Tuning a nanobody against a fungal Y3-like protein

A histidine at the very end of the target's chain sits in this site, along with a neighbouring leucine and a set of strands bearing both charged and aromatic side chains. The target is the glycan binding protein Y3-like domain-containing protein of Monilinia vaccinii-corymbosi. All structures and outcomes here were computed, not measured.

Target: MKLFNLSIFTVLSLTSSTAHADCFTTGYVGVPSLAYNQIEKICGEDLAGNLAINLSKGKCLPLQSFHYDFTIYNLKKGQNSLSVGDCVAYMKKQIACSRGGDTSYSNIGWRFVADPNAGDCLH

Starting nanobody: QVQLQESGGGLVQAGGSLRLSCKASGITSSIRRMTWYRQAPGKERELVALIREWGSTKTVDSVKGRFTISRDNVQNTVYLEMNNLKPEDTAVYYCNAKVHGSGAQYWGQGTQVTVSS

Predicted structure:
């Protein structure tokens, strides 16, 4: 899909093209590479799967001097299922924001939040 | 902005129980964490328990096993159930909310808990 202006054959940029993220403009500055290394495991073990109406799931990832909170919210008016692949793809968009992001995607009925904060998971 | 209102404090004899409530209003979808703090006369304010938006909780060791924090997702209300109360639990209890993507936090006005021996 898409790709006409690629440098020729692709791509270094890619498609960043992808669905947007609503980045936080304030708050702690995270380190995306540290979160990227863990997000597939977190999605597979903690976040993906079925979720009933009005519920959310989350995971705190402790890093050396700070942490990320990852949260998903079911926006459908019934049960919704999130694949591991979609969890990773959409959460990576939030992680790519330097201060994290918080984006609702009405077409799939999910809200994804990646939110770096100072201190450990108790803070 | 978020507004918080505590309730449920009062006078109780040692060994008794109380349930505190903290109702949040305003832009409550932005809340990432709610926390109970307490402050006894002449002492610094201290954290008691917290709950994150997905339900994960923590309590400090001095009240672990006696106090439980919980939340009603529909009512935007956080509770602190306090059991086996002791005179040293006497304090003003404050509800606190922190929001996503911000260093901002919000406080209630506090509710007094007094435990008599």
């Amino acid at each position: 899909m898409k790709l006409f202006n690629l440098s020729i054959f692709t791509v270094l940029s890619l498609t960043s093209s992808t669905a947007h993220a609503d980045c936080f403009t304030t708050g702690y500055v995270g380190v995306p590479s540290l979160a990227y290394n863990q997000i597939e495991k977190i999605c597979g073990e903690d976040l993906a799967g079925n979720l009933a109406i009005n519920l959310s799931k989350g995971k705190c990832l402790p890093l050396q001097s700070f942490h990320y909170d990852f949260t998903i919210y079911n926006l459908k008016k019934g049960q919704n299922s999130l694949s591991v692949g979609d969890c990773v793809a959409y959460m990576k968009k939030q992680i790519a924001c330097s201060r994290g992001g918080d984006t609702s995607y009405s077409n799939i009925g999910w809200r994804f939040v990646a939110d770096p904060n100072a201190g450990d998971c108790l803070h | 902005q978020v507004q918080l209102q505590e309730s449920g404090g009062g006078l109780v004899q040692a060994g008794g129980s109380l349930r505190l409530s903290c109702k949040a209003s305003g832009i409550t979808s932005s809340i990432r964490r709610m926390t109970w703090y307490r402050q006894a006369p002449g002492k610094e304010r201290e954290l008691v328990a917290l709950i994150r938006e997905w339900g994960s909780t923590k309590t400090v060791d001095s009240v672990k096993g006696r106090f439980t924090i919980s939340r009603d997702n529909v009512q935007n209300t956080v509770y602190l159930e306090m059991n086996n109360l002791k005179p040293e639990d006497t304090a003003v209890y404050y509800c606190n909310a922190k929001v996503h993507g911000s260093g901002a936090q919000y406080w209630g006005q506090g509710t007094q808990v007094t435990v008599s021996s």

Numbering is sequential along each chain rather than by an antibody scheme, and every edit is to the nanobody.

The first round made S30G in CDR1 and E53P in CDR2. Ser30 had no steady contact, while Glu53 hydrogen bonded to the target's Thr71 and Tyr73. The predicted interface was more stable, and this became the working design. Gly30 grazed the target's Arg111, and Pro53 lay against Tyr73 with a backbone hydrogen bond to Ser56. Proline may have steadied the loop, though either edit could have helped.

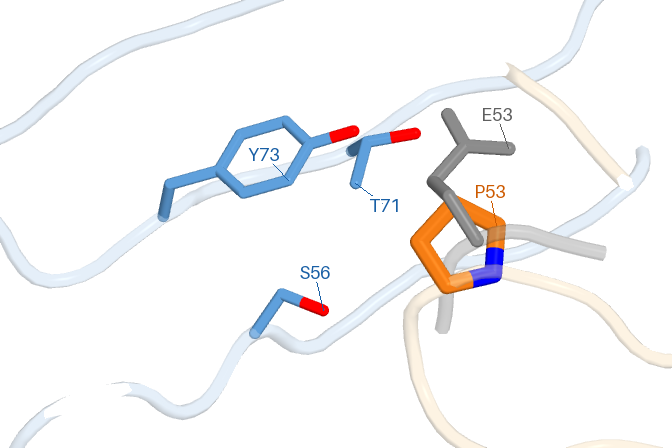
E53P (old side chain gray, new orange) beside the target's Ser56, Thr71 and Tyr73 (blue). Throughout, dashed lines are the polar contacts of just the one model drawn; the text counts only contacts that most of the models share.

Next came P53L and, in CDR3, H100W. Besides Pro53's contacts, this involved His100, which rested on the target's Phe24 and Val113 and hydrogen bonded to Tyr73 and Asp115. The variant was predicted to underperform the working design. Leu53 packed without the Ser56 bond, and Trp100 touched more residues but lost the Asp115 bond. Extra bulk apparently did not replace those bonds.

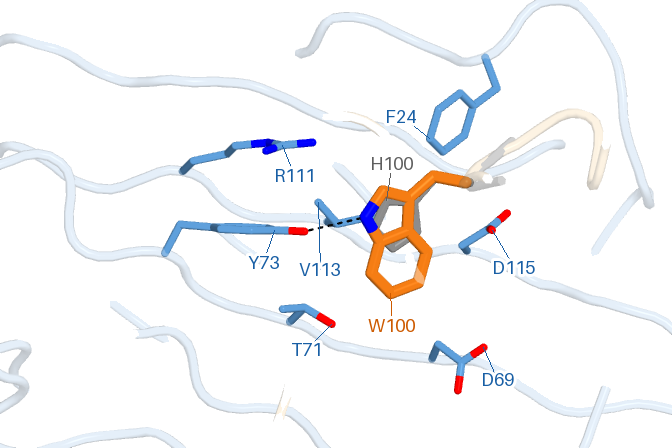
H100W with target residues including Phe24, Tyr73 and Asp115.

Round three combined S29D, W54F and S102T. Ser29's backbone bonded to the target's Arg111, Trp54 covered its Lys57, Gly58, Lys59 and Thr71, and Ser102 brushed Thr26, Gly27 and Asn117. Predicted binding fell sharply. Asp29 kept the backbone bond and Thr102 remained marginal, but Phe54 reached only Lys57 and Gly58, suggesting the smaller ring covered too little.

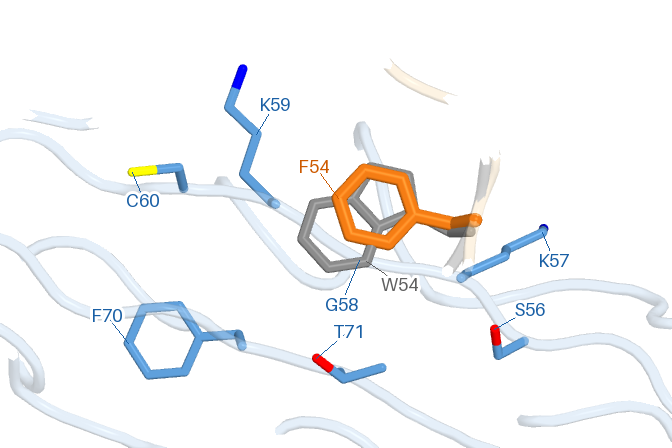
W54F against the target's Lys57, Gly58, Lys59 and Thr71.

S29R and W54L replaced the same Arg111 partner and broad tryptophan. The result was rated far worse than the working design. No reliable binding pose emerged, so contacts cannot explain the loss.

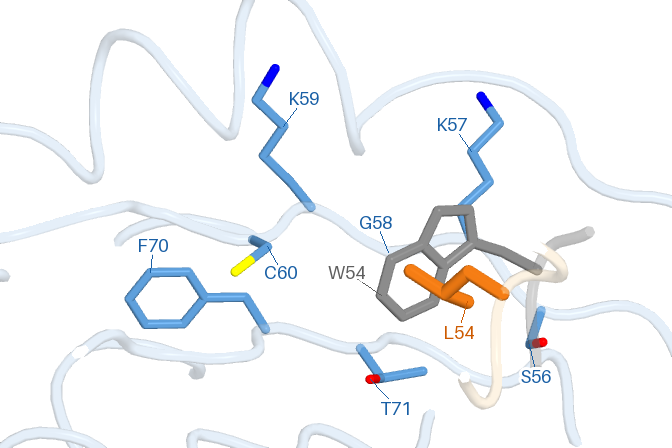
W54L near the target's Lys57, Gly58 and Lys59.

R33W was then paired with S102N, at the lightly touching serine. Arg33 had hydrogen bonded to the backbone of the target's tail, Cys121 to His123. The modelled interface was less stable. Asn102 made little contact, and Trp33 lay on Leu122 and His123 without those bonds, so the tail probably prefers a flexible donor.

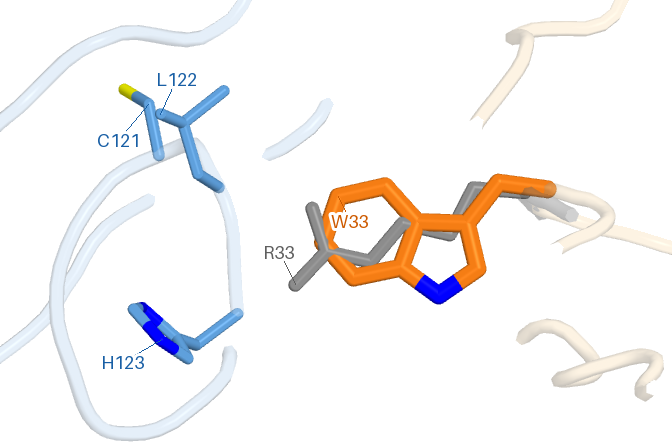
R33W beside the target's Cys121, Leu122 and His123.

Round six tried W54N and H100R, replacing the rings that covered the target's Lys57 and Phe24, respectively. The variant was expected to bind far less well. Its pose was too uncertain to read, leaving the cause open.

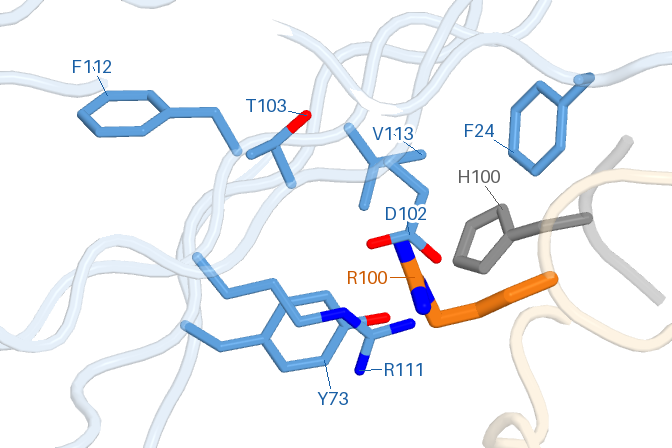
H100R, laid onto the earlier design's pose, near the target's Phe24, Tyr73 and Val113.

R33K revisited the tail-binding arginine, alongside G103R at a glycine with no steady contact. The pair produced a predicted gain in binding and was carried forward. Lys33 still bonded to the backbone of the target's Leu122 and His123, while Arg103 found no steady partner here. The contacts do not explain the gain.

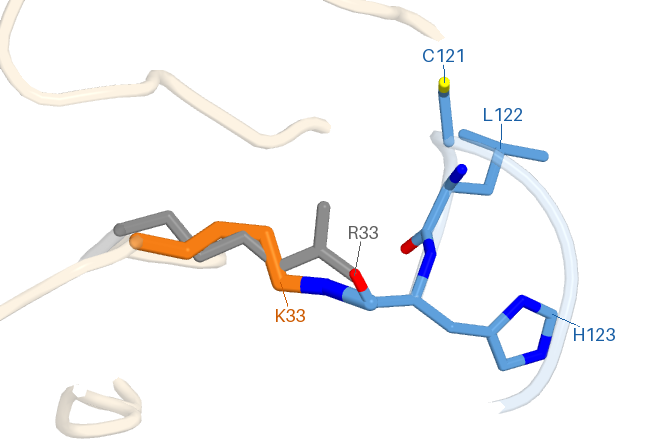
R33K with the target's Cys121, Leu122 and His123.

Round eight made R52N and W54N. Arg52 had a salt bridge to the target's Asp69 and a bond to the Cys121 backbone, and Trp54 spanned Lys57 to Lys59, Asp69 and Thr71. The computed interface was far worse. Asn52 lost steady contact, and Asn54 managed only Lys57 and a backbone bond to Ser56. Lost tryptophan coverage was again a plausible cause, though not isolated.

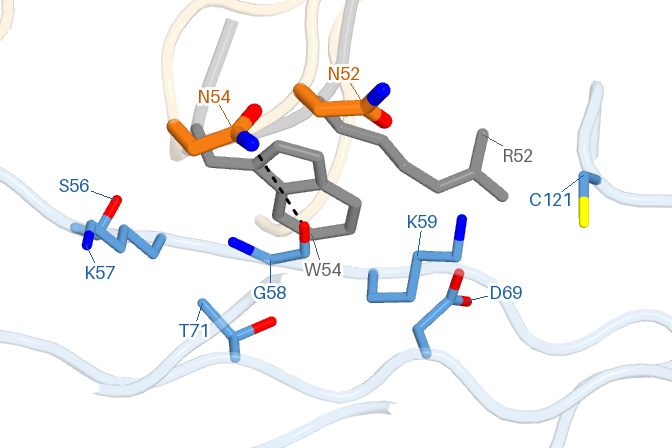
W54N and R52N near the target's Ser56, Lys57, Asp69 and Cys121.

G30P, R32D and R52K followed. Gly30 skimmed the target's Arg111, Arg32 bonded to Asn117 and the His123 backbone, and Arg52 paired with Asp69. The predicted interface was much less stable. Pro30 packed on Arg111 and Lys52 kept the salt bridge, but Asp32 sat near Asp69 and Asp115, where like charges probably repelled.

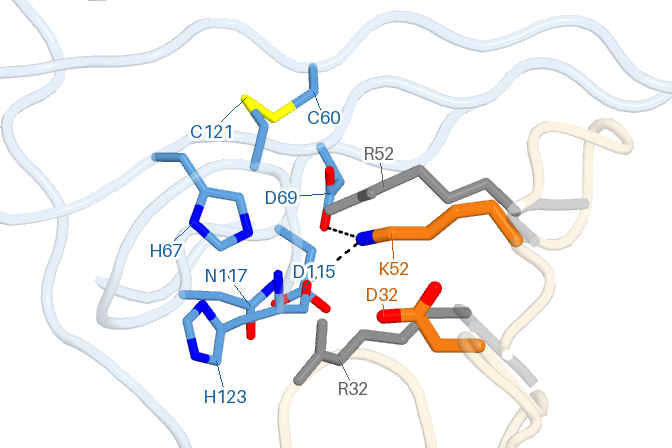
R52K and R32D with the target's Asp69, Asp115, Asn117 and His123.

Round ten rewrote CDR2 with R52I, P53N and W54S, whose old residues met the target's Asp69, Tyr73 and the Lys57 strand, respectively. The variant fell far behind in predicted binding. Ile52 had no steady contact, Asn53 bonded to Tyr73, and Ser54 touched only Gly58. Much of the loop's packing had gone, which likely mattered.

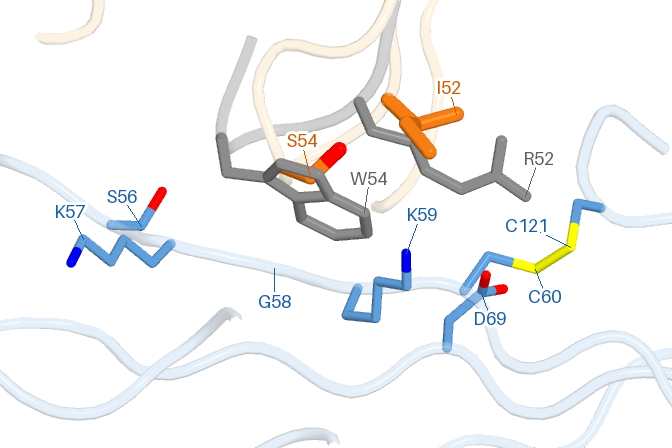
W54S and R52I near the target's Lys57, Gly58 and Asp69.

S29L and K58R came next. Ser29 held the backbone bond to the target's Arg111, and the nanobody's Lys58 leaned on the target's Leu122. Together they brought a predicted loss in binding. Both contacts survived, so the reason was unclear.

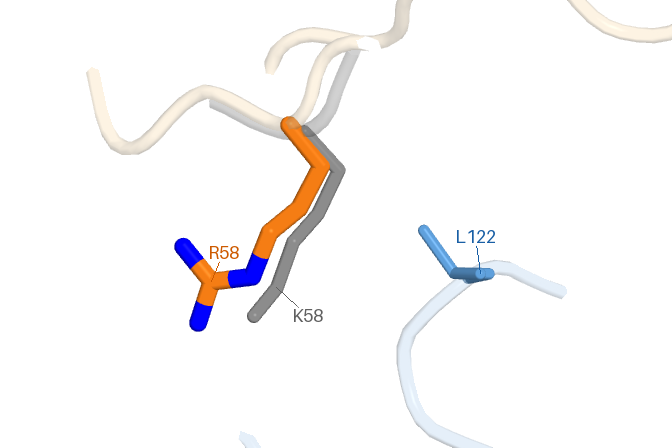
K58R beside the target's Leu122.

Round twelve combined S29D, R52T and K58F, at residues touching the target's Arg111, Asp69 and Leu122, respectively. The interface was rated better, and this became the working design. Asp29 kept the backbone bond, and Phe58 packed on Leu122, plausibly a better match for leucine than a charged chain. Thr52 made no steady contact, but the nanobody's Arg32 gained a salt bridge to the target's Asp115. Arg52 was evidently dispensable in this combination.

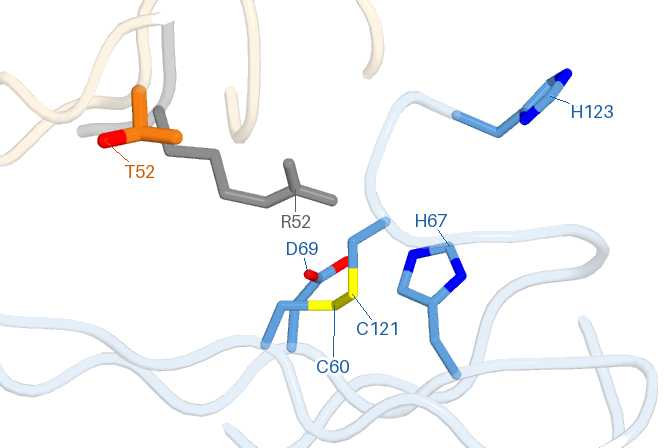
R52T near the target's His67, Asp69 and Cys121.

P53S and F58R were tried next. Pro53 by now only brushed the target's Ser56 and Tyr73, while Phe58 lay on Leu122. The modelled interface was less stable. Ser53 bonded to both Ser56 and Tyr73, and Arg58 still reached Leu122. Losing the aromatic ring or the proline's stiffness may have outweighed the new bonds.

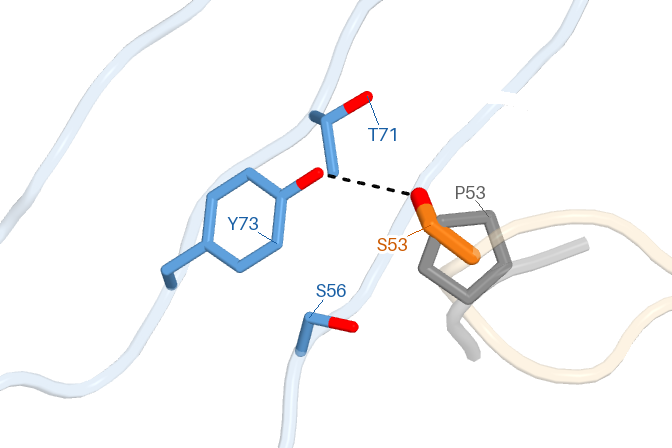
P53S with the target's Ser56, Thr71 and Tyr73.

Round fourteen made D29Y and G101V. Asp29's backbone bonded to the target's Arg111, and Gly101's to Thr26, Gly27 and Asp115. The variant was predicted to bind much less well. Tyr29 and Val101 kept only glancing contacts. A branched side chain probably stopped CDR3 from approaching closely, although Tyr29 may have contributed.

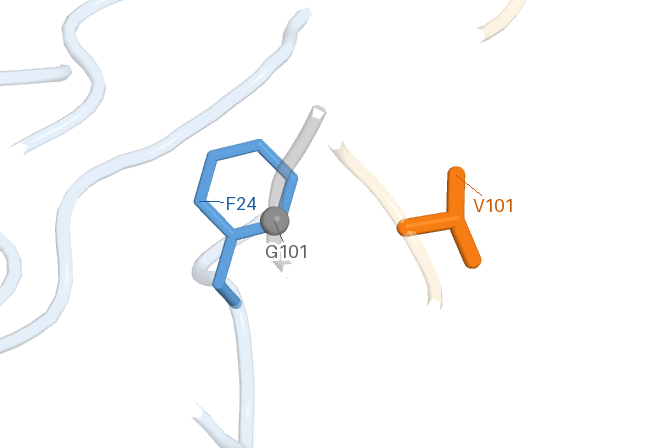
G101V near the target's Phe24, with the old binder laid onto the new pose.

F58R was then paired with V99I. Phe58 covered the target's Leu122, and Val99 grazed Asp115. Predicted binding dropped. The new residues made similar contacts, but the nanobody's Arg32 lost its Asp115 salt bridge. The result again hinted that a ring suited Leu122 better than arginine.

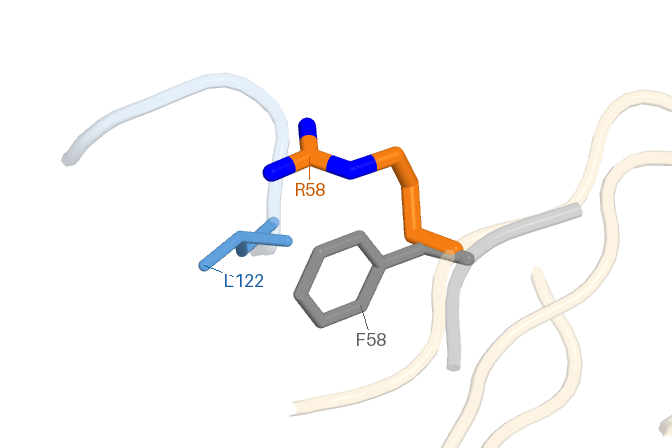
F58R against the target's Leu122.

Round sixteen made F58K, K98G and H100Y. Phe58 and Lys98 rested on the target's Leu122 and His123, and His100 bonded to Tyr73 and Asp115. The computed interface was far worse. Lys58 still touched Leu122, Gly98 lost contact, and Tyr100 kept the Tyr73 bond but only packed on Asp115. The nanobody's Arg32 also lost its salt bridge to the target's Asp69, so several losses probably added up.

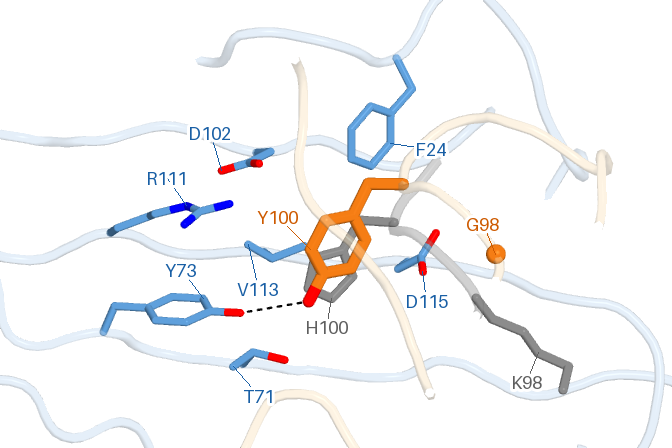
H100Y and K98G with target residues including Phe24, Tyr73 and Asp115.

F58Y and R103Y replaced the ring on the target's Leu122 and an arginine now lying on its Gly27 and Tyr28. The predicted interface was about as stable as before, and the working design stayed. Both tyrosines kept those contacts, suggesting some tolerance at these positions.

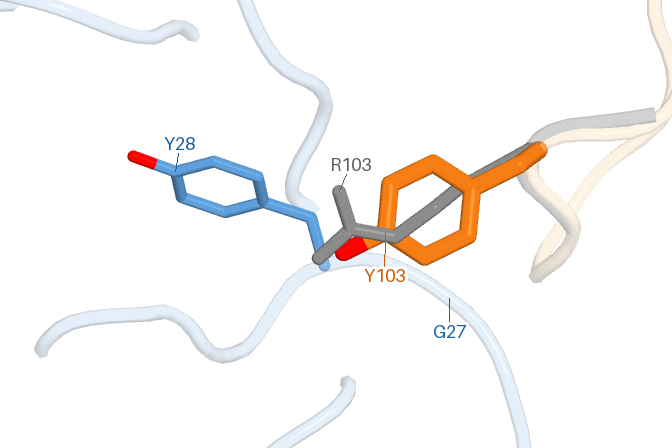
R103Y beside the target's Gly27 and Tyr28.

The best design was round twelve's, carrying S29D, S30G, R33K, R52T, E53P, K58F and G103R. It was predicted to bind far better than the start, with a confidently modelled interface.

Final nanobody: QVQLQESGGGLVQAGGSLRLSCKASGITDGIRKMTWYRQAPGKERELVALITPWGSTFTVDSVKGRFTISRDNVQNTVYLEMNNLKPEDTAVYYCNAKVHGSRAQYWGQGTQVTVSS

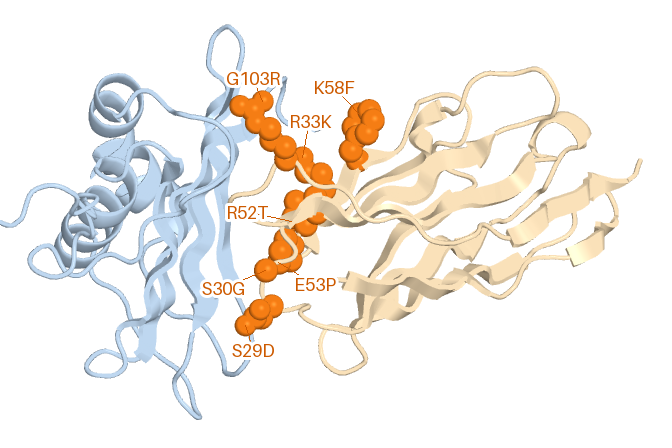
The final complex, with the target pale blue, the nanobody pale orange and changed side chains as orange spheres.

Since edits always came in groups, single-position preferences remain inferences. The predictions favor tryptophan at nanobody position 54, covering the target's Lys57, Gly58 and Thr71. In CDR3 they favor His100, which can both pack on the target's Phe24 and Val113 and bond to Tyr73 and Asp115, followed by Gly101 for close backbone bonding. The target's acidic Asp69 and Asp115 suit arginine at position 32. Its tail suits a flexible donor such as lysine at 33, an aromatic ring at 58 against Leu122, and Lys98 against His123. They argue against shrinking position 54, enlarging 100 or 101, placing an acid at 32, or putting arginine at 58.